# A nanobody against a Zobellia receiver domain

A methionine on a strand, flanked by loops and helices, lies at the centre of this site on the receiver domain of a Zobellia two-component response regulator.

Target sequence: MINTIVLVDDNNATNFIHETYLRRVNCAENILAFTMGQKAIDYLSNAEAFPELIFIDINMPTMDAWEFMDLYSELDPKLKINTRVILLTTSIIPSDADKMTKYREIKDMMYKPLNEEAIRGIMHEHFNLSF

Starting nanobody: QVQLVETGGGLVQPGGSLRLSCTASGFTINDYTMNWVRQAPGKGLEWLSGIWRGIDTANYADSVKGRFTISRDNAKNTLYLQMNSLQPDDTAVYFCAKGPGLTLRPGDINTLDIWGQGTQVTVSS

All structures and binding effects here are computed, not measured. Numbering runs sequentially along each chain and follows no antibody scheme. Each variant is compared with the parent sequence, the best design so far.

## CDR2 beside the target helix

Problem: Binder Thr57 rests against target Ala97. What does Thr57Val do?

Solution: The predicted effect is neutral, and the parent sequence stays. Valine touches target Pro94 as well as Ala97, binder Ile55 gains target Ile93, and binder Trp52 loses target Met109. The threonine hydroxyl seems dispensable.

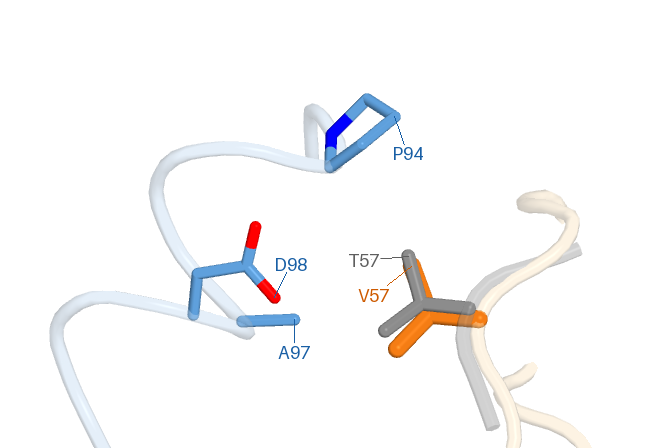
Thr57Val near target Pro94, Ala97 and Asp98, with the old side chain gray, the new one orange and target residues blue. Each close-up shows one of several predicted models, with close polar atoms joined by dashes; the text goes by what most predictions agree on, which may be fewer bonds.

## CDR3 across the strand and helix

Problem: Binder Leu104 contacts target Ile92, Met109, Met110 and Tyr111, and its backbone hydrogen-bonds to that of Met109. How does Leu104Trp fare?

Solution: This variant is expected to be a much weaker binder and is dropped. It has no reliable modelled pose, probably because the indole is too bulky for the space leucine fills.

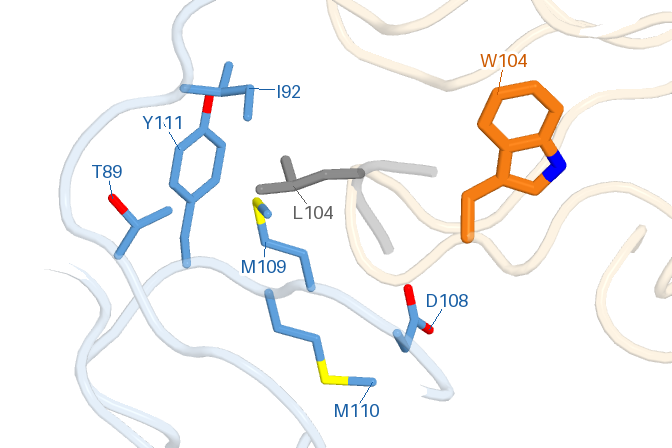
Leu104Trp laid onto the parent pose, with target Ile92, Met109, Met110 and Tyr111.

Problem: Binder Leu102 touches target Ala118, on a helix. What follows from Leu102Tyr?

Solution: The predicted effect is strongly positive, and this becomes the parent sequence. Tyrosine keeps Ala118 and reaches target Met110 and Gly121, while binder Thr103 gains a hydrogen bond to target Asp108. The longer, flat side chain appears to bridge strand and helix.

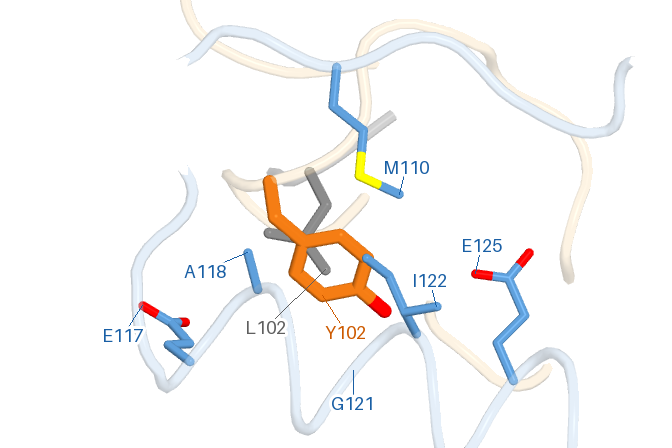
Leu102Tyr among target Met110, Ala118, Gly121 and Glu125.

## Around the target's central strand

Problem: Binder Arg53, in CDR2, lies against target Tyr111. What is the effect of Arg53Pro?

Solution: A weaker binder is expected, so arginine stays. Proline only grazes target Ile92, although binder Arg105 gains contacts with target Ile106 and Asp108. Losing the Tyr111 contact may contribute in this parent sequence.

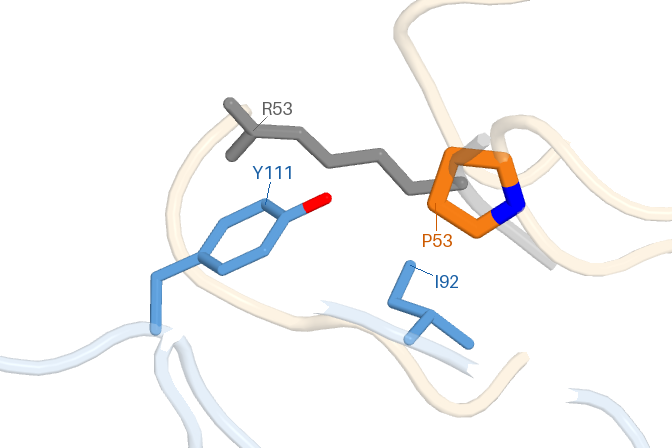
Arg53Pro beside target Ile92 and Tyr111.

Problem: Binder Leu104 sits between target Ile92 and the strand from Met109 to Tyr111. What happens with Leu104Lys?

Solution: The predicted effect is strongly negative, and leucine is kept. No dependable pose emerges. The likely cost is burying a charge among largely nonpolar side chains.

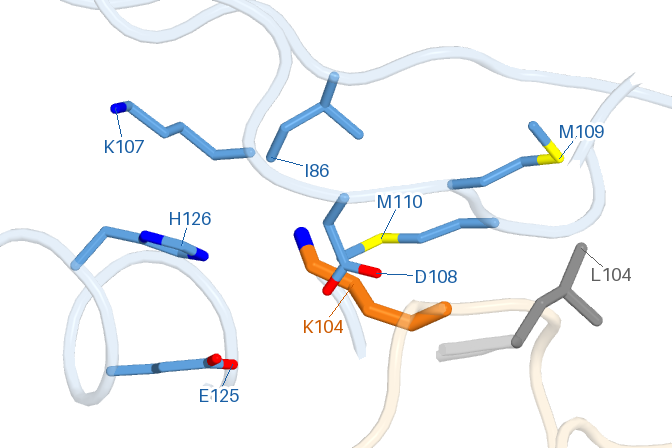
Leu104Lys laid onto the parent pose, with target Asp108, Met109, Met110 and Glu125.

Problem: Binder Trp52, in CDR2, covers target Ile92, Ala97, Met100 and Met109. How does Trp52Asn compare?

Solution: It is expected to be a far weaker binder and is set aside. The nanobody cannot be placed with confidence; a small polar amide presumably cannot cover this broad hydrophobic patch.

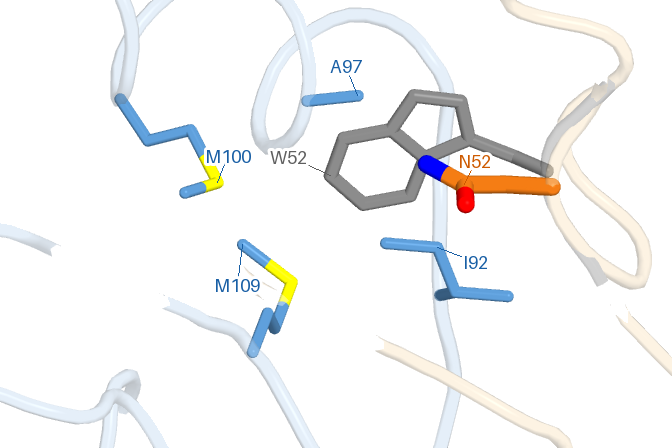
Trp52Asn with target Ile92, Ala97, Met100 and Met109.

Problem: Binder Arg53 has target Tyr111 as its partner. What does Arg53Val bring?

Solution: The predicted effect is strongly negative, leaving the parent sequence unchanged. Valine still touches Tyr111, so the contacts do not explain the loss. Branching next to the backbone may suit this loop poorly.

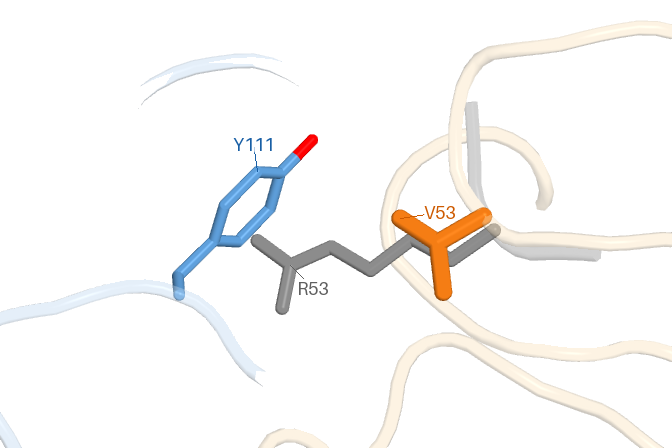
Arg53Val next to target Tyr111.

Problem: Binder Thr103, in CDR3, hydrogen-bonds to target Asp108. What comes of Thr103Ser?

Solution: This variant is expected to be a stronger binder and is carried forward. Serine keeps the bond, and new hydrogen bonds join binder Tyr102 to the target Gly121 backbone and the binder Arg105 backbone to target Asp108. Removing a methyl group may let the loop settle more closely.

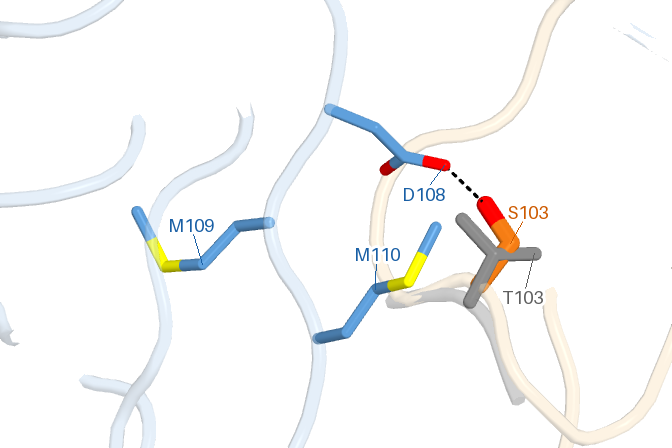
Thr103Ser alongside target Asp108, Met109 and Met110.

## The flanks of the site

Problem: Binder Ile55, in CDR2, leans on target Ile92 and Pro94. What does Ile55Ala do?

Solution: The predicted effect is large and negative, so isoleucine remains. The variant finds no trustworthy pose. Alanine is probably too short to reach these nonpolar residues.

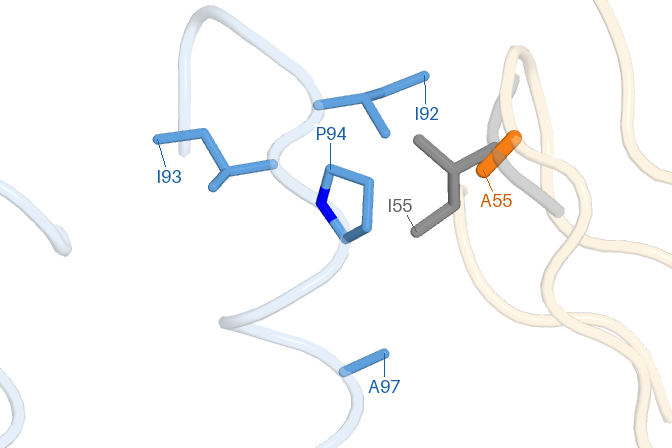
Ile55Ala near target Ile92, Ile93, Pro94 and Ala97.

Problem: Binder Tyr102 contacts target Met110, Ala118 and Gly121, hydrogen-bonding to the Gly121 backbone and to Glu125. How does Tyr102Lys fare?

Solution: A much weaker binder is expected, and tyrosine stays. Lysine retains only the Ala118 contact. Despite the nearby glutamate, a flexible cation seems a poor substitute for the ring and its hydroxyl.

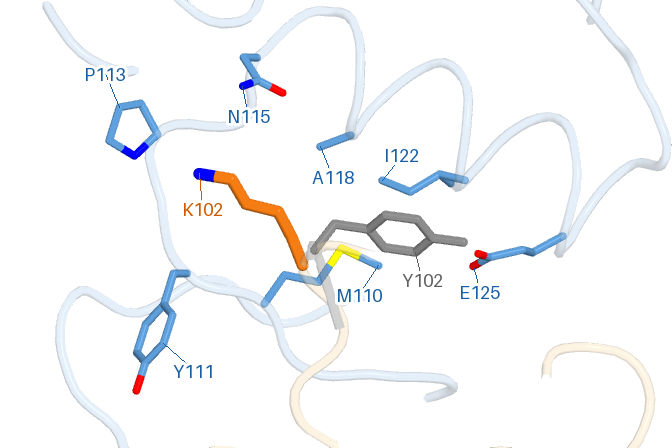
Tyr102Lys among target Met110, Ala118, Ile122 and Glu125.

Problem: Binder Arg53 still meets target Tyr111 in the parent sequence carrying Ser103. What does Arg53Pro do here?

Solution: The predicted effect is about neutral, and the replacement is not adopted. Proline again just brushes target Ile92, and binder Tyr102 loses its hydrogen bonds to target Gly121 and Glu125. The contacts do not explain the milder outcome, which may depend on the surrounding sequence.

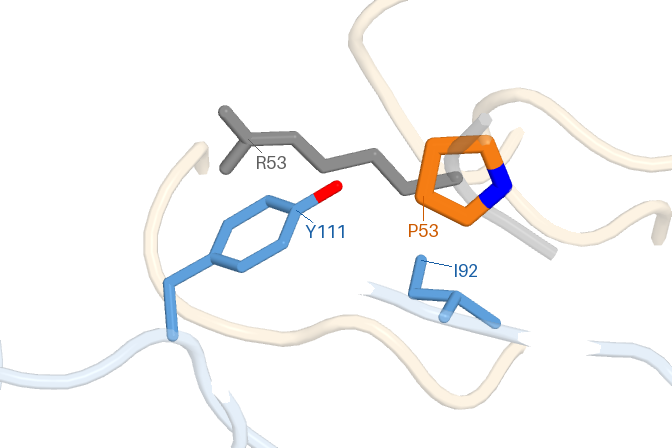
Arg53Pro with target Ile92 and Tyr111.

Problem: The binder's own Asp108, in CDR3, lies close to target Glu125. What follows from Asp108Thr?

Solution: The predicted effect is positive, giving a new parent sequence. Threonine rests against Glu125. A neutral side chain probably relieves the repulsion between neighbouring carboxylates.

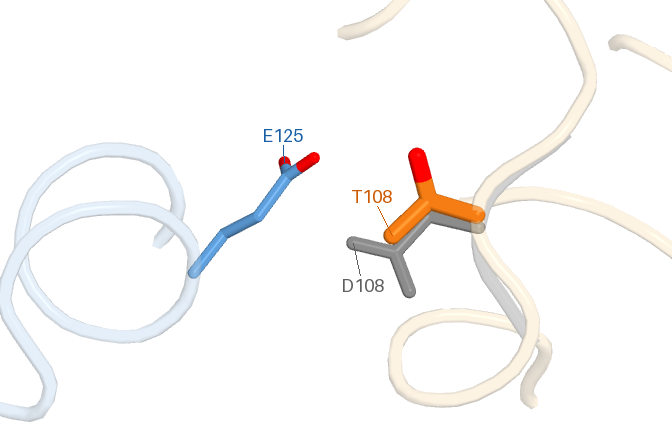
Binder Asp108Thr beside target Glu125.

## The central strand and CDR1

Problem: Binder Leu104 touches target Ile92, Met109, Met110 and Tyr111, pairing backbones with Met109. How does Leu104Ile compare?

Solution: It is expected to be a weaker binder and is not kept. Isoleucine has the same neighbours but lacks the backbone hydrogen bond. Among other shifts, binder Trp52 loses target Ile92, binder Tyr102 trades target Gly121 for a backbone bond with Tyr111, and binder Arg105 gains a salt bridge to target Asp108. Branching nearer the backbone may nudge the loop out of position.

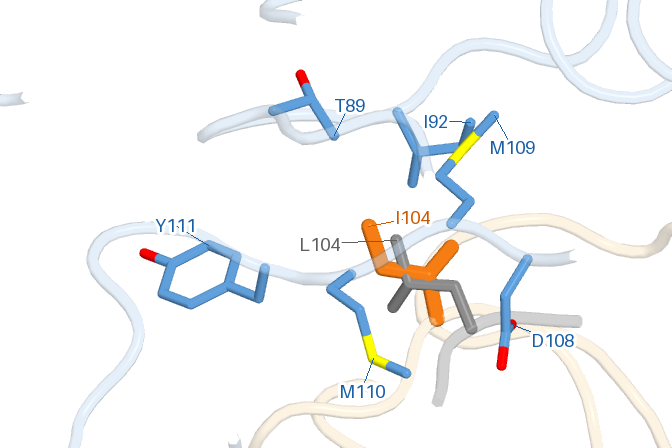
Leu104Ile among target Ile92, Met109, Met110 and Tyr111.

Problem: Binder Ile29, in CDR1, makes no lasting contact with the target. What is the effect of Ile29Val?

Solution: Predicted binding is essentially unchanged, and the parent sequence stands. Valine also stays clear of the target, which probably explains why this conservative replacement matters little.

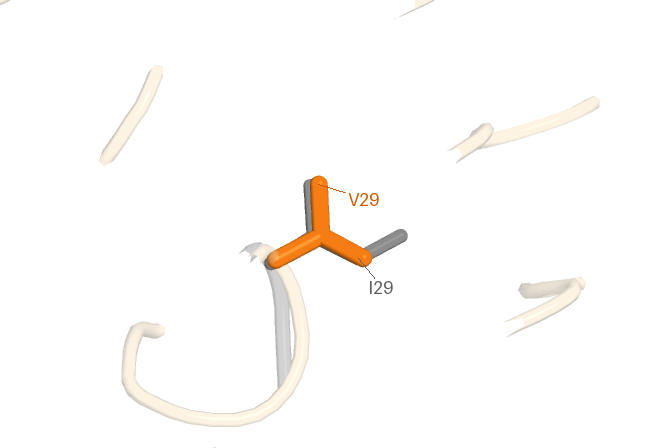
Ile29Val, with no target residue near enough to draw.

## The helices on either side

Problem: Binder Trp52 spans target Ile92, Ala97, Met100 and Met109. What happens with Trp52Met?

Solution: The predicted effect is strongly negative, so tryptophan is retained. Methionine reaches only Ile92 and Ala97, and binder Tyr102 loses its hydrogen bonds to target Gly121 and Glu125. Together with the asparagine variant, this suggests that the patch needs breadth as well as hydrophobicity.

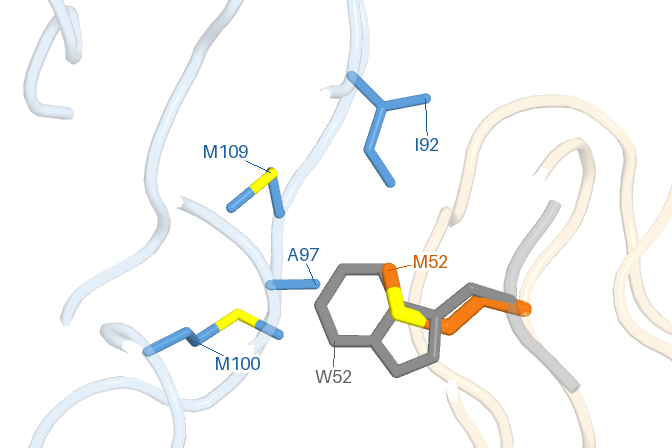
Trp52Met with target Ile92, Ala97, Met100 and Met109.

Problem: Binder Tyr102 engages target Met110, Ala118, Gly121 and Glu125. What does Tyr102Val do?

Solution: This variant is expected to be a far weaker binder and is discarded. Valine touches only Ala118. Binder Arg105 loses hydrogen bonds to target Ile106 and Asp108, and binder Thr108 leaves target Glu125. Like leucine and lysine, valine apparently cannot bridge strand and helix.

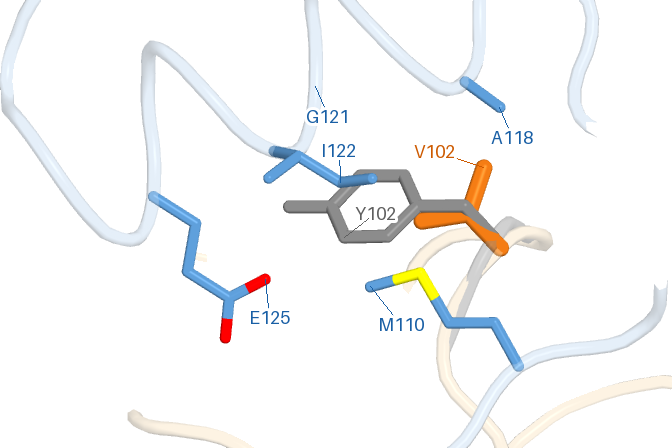
Tyr102Val among target Met110, Ala118, Gly121 and Glu125.

## The whole interface

The best design carries Leu102Tyr, Thr103Ser and Asp108Thr. Its interface is modelled with confidence, and it is expected to be a much stronger binder than the starting nanobody.

Best sequence: QVQLVETGGGLVQPGGSLRLSCTASGFTINDYTMNWVRQAPGKGLEWLSGIWRGIDTANYADSVKGRFTISRDNAKNTLYLQMNSLQPDDTAVYFCAKGPGYSLRPGTINTLDIWGQGTQVTVSS

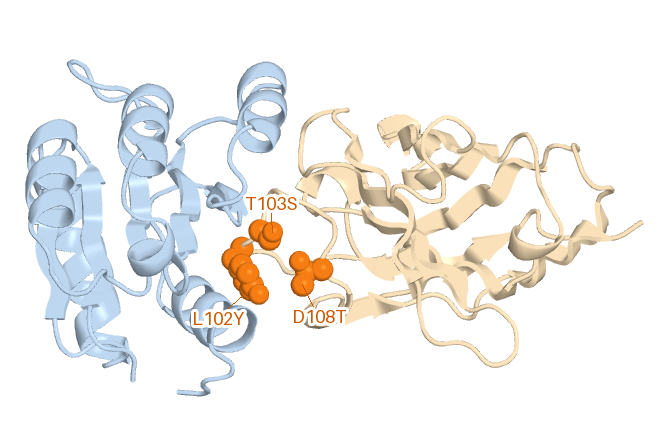
The whole complex, with the target pale blue, the binder pale orange and side chains that differ from the start as orange spheres.

The predictions favor a hydrophobic core of well-fitted binder residues: a broad tryptophan at 52, a substantial nonpolar side chain such as isoleucine at 55, leucine at 104 pairing with the target strand, and tyrosine at 102 linking strand to helix. Around this core they favor serine at 103 to bond with target Asp108, and neutral threonine at binder 108 facing target Glu125. Arginine is the safest residue tried at 53. Binder Arg105 contributes hydrogen bonds, though no variant tests it, while positions 29 and 57 tolerate valine.

The predictions argue against shrinking binder residues 52 or 55, placing valine at 53, removing the ring at 102, introducing bulk, charge or branching near the backbone at 104, and setting a negative charge beside target Glu125.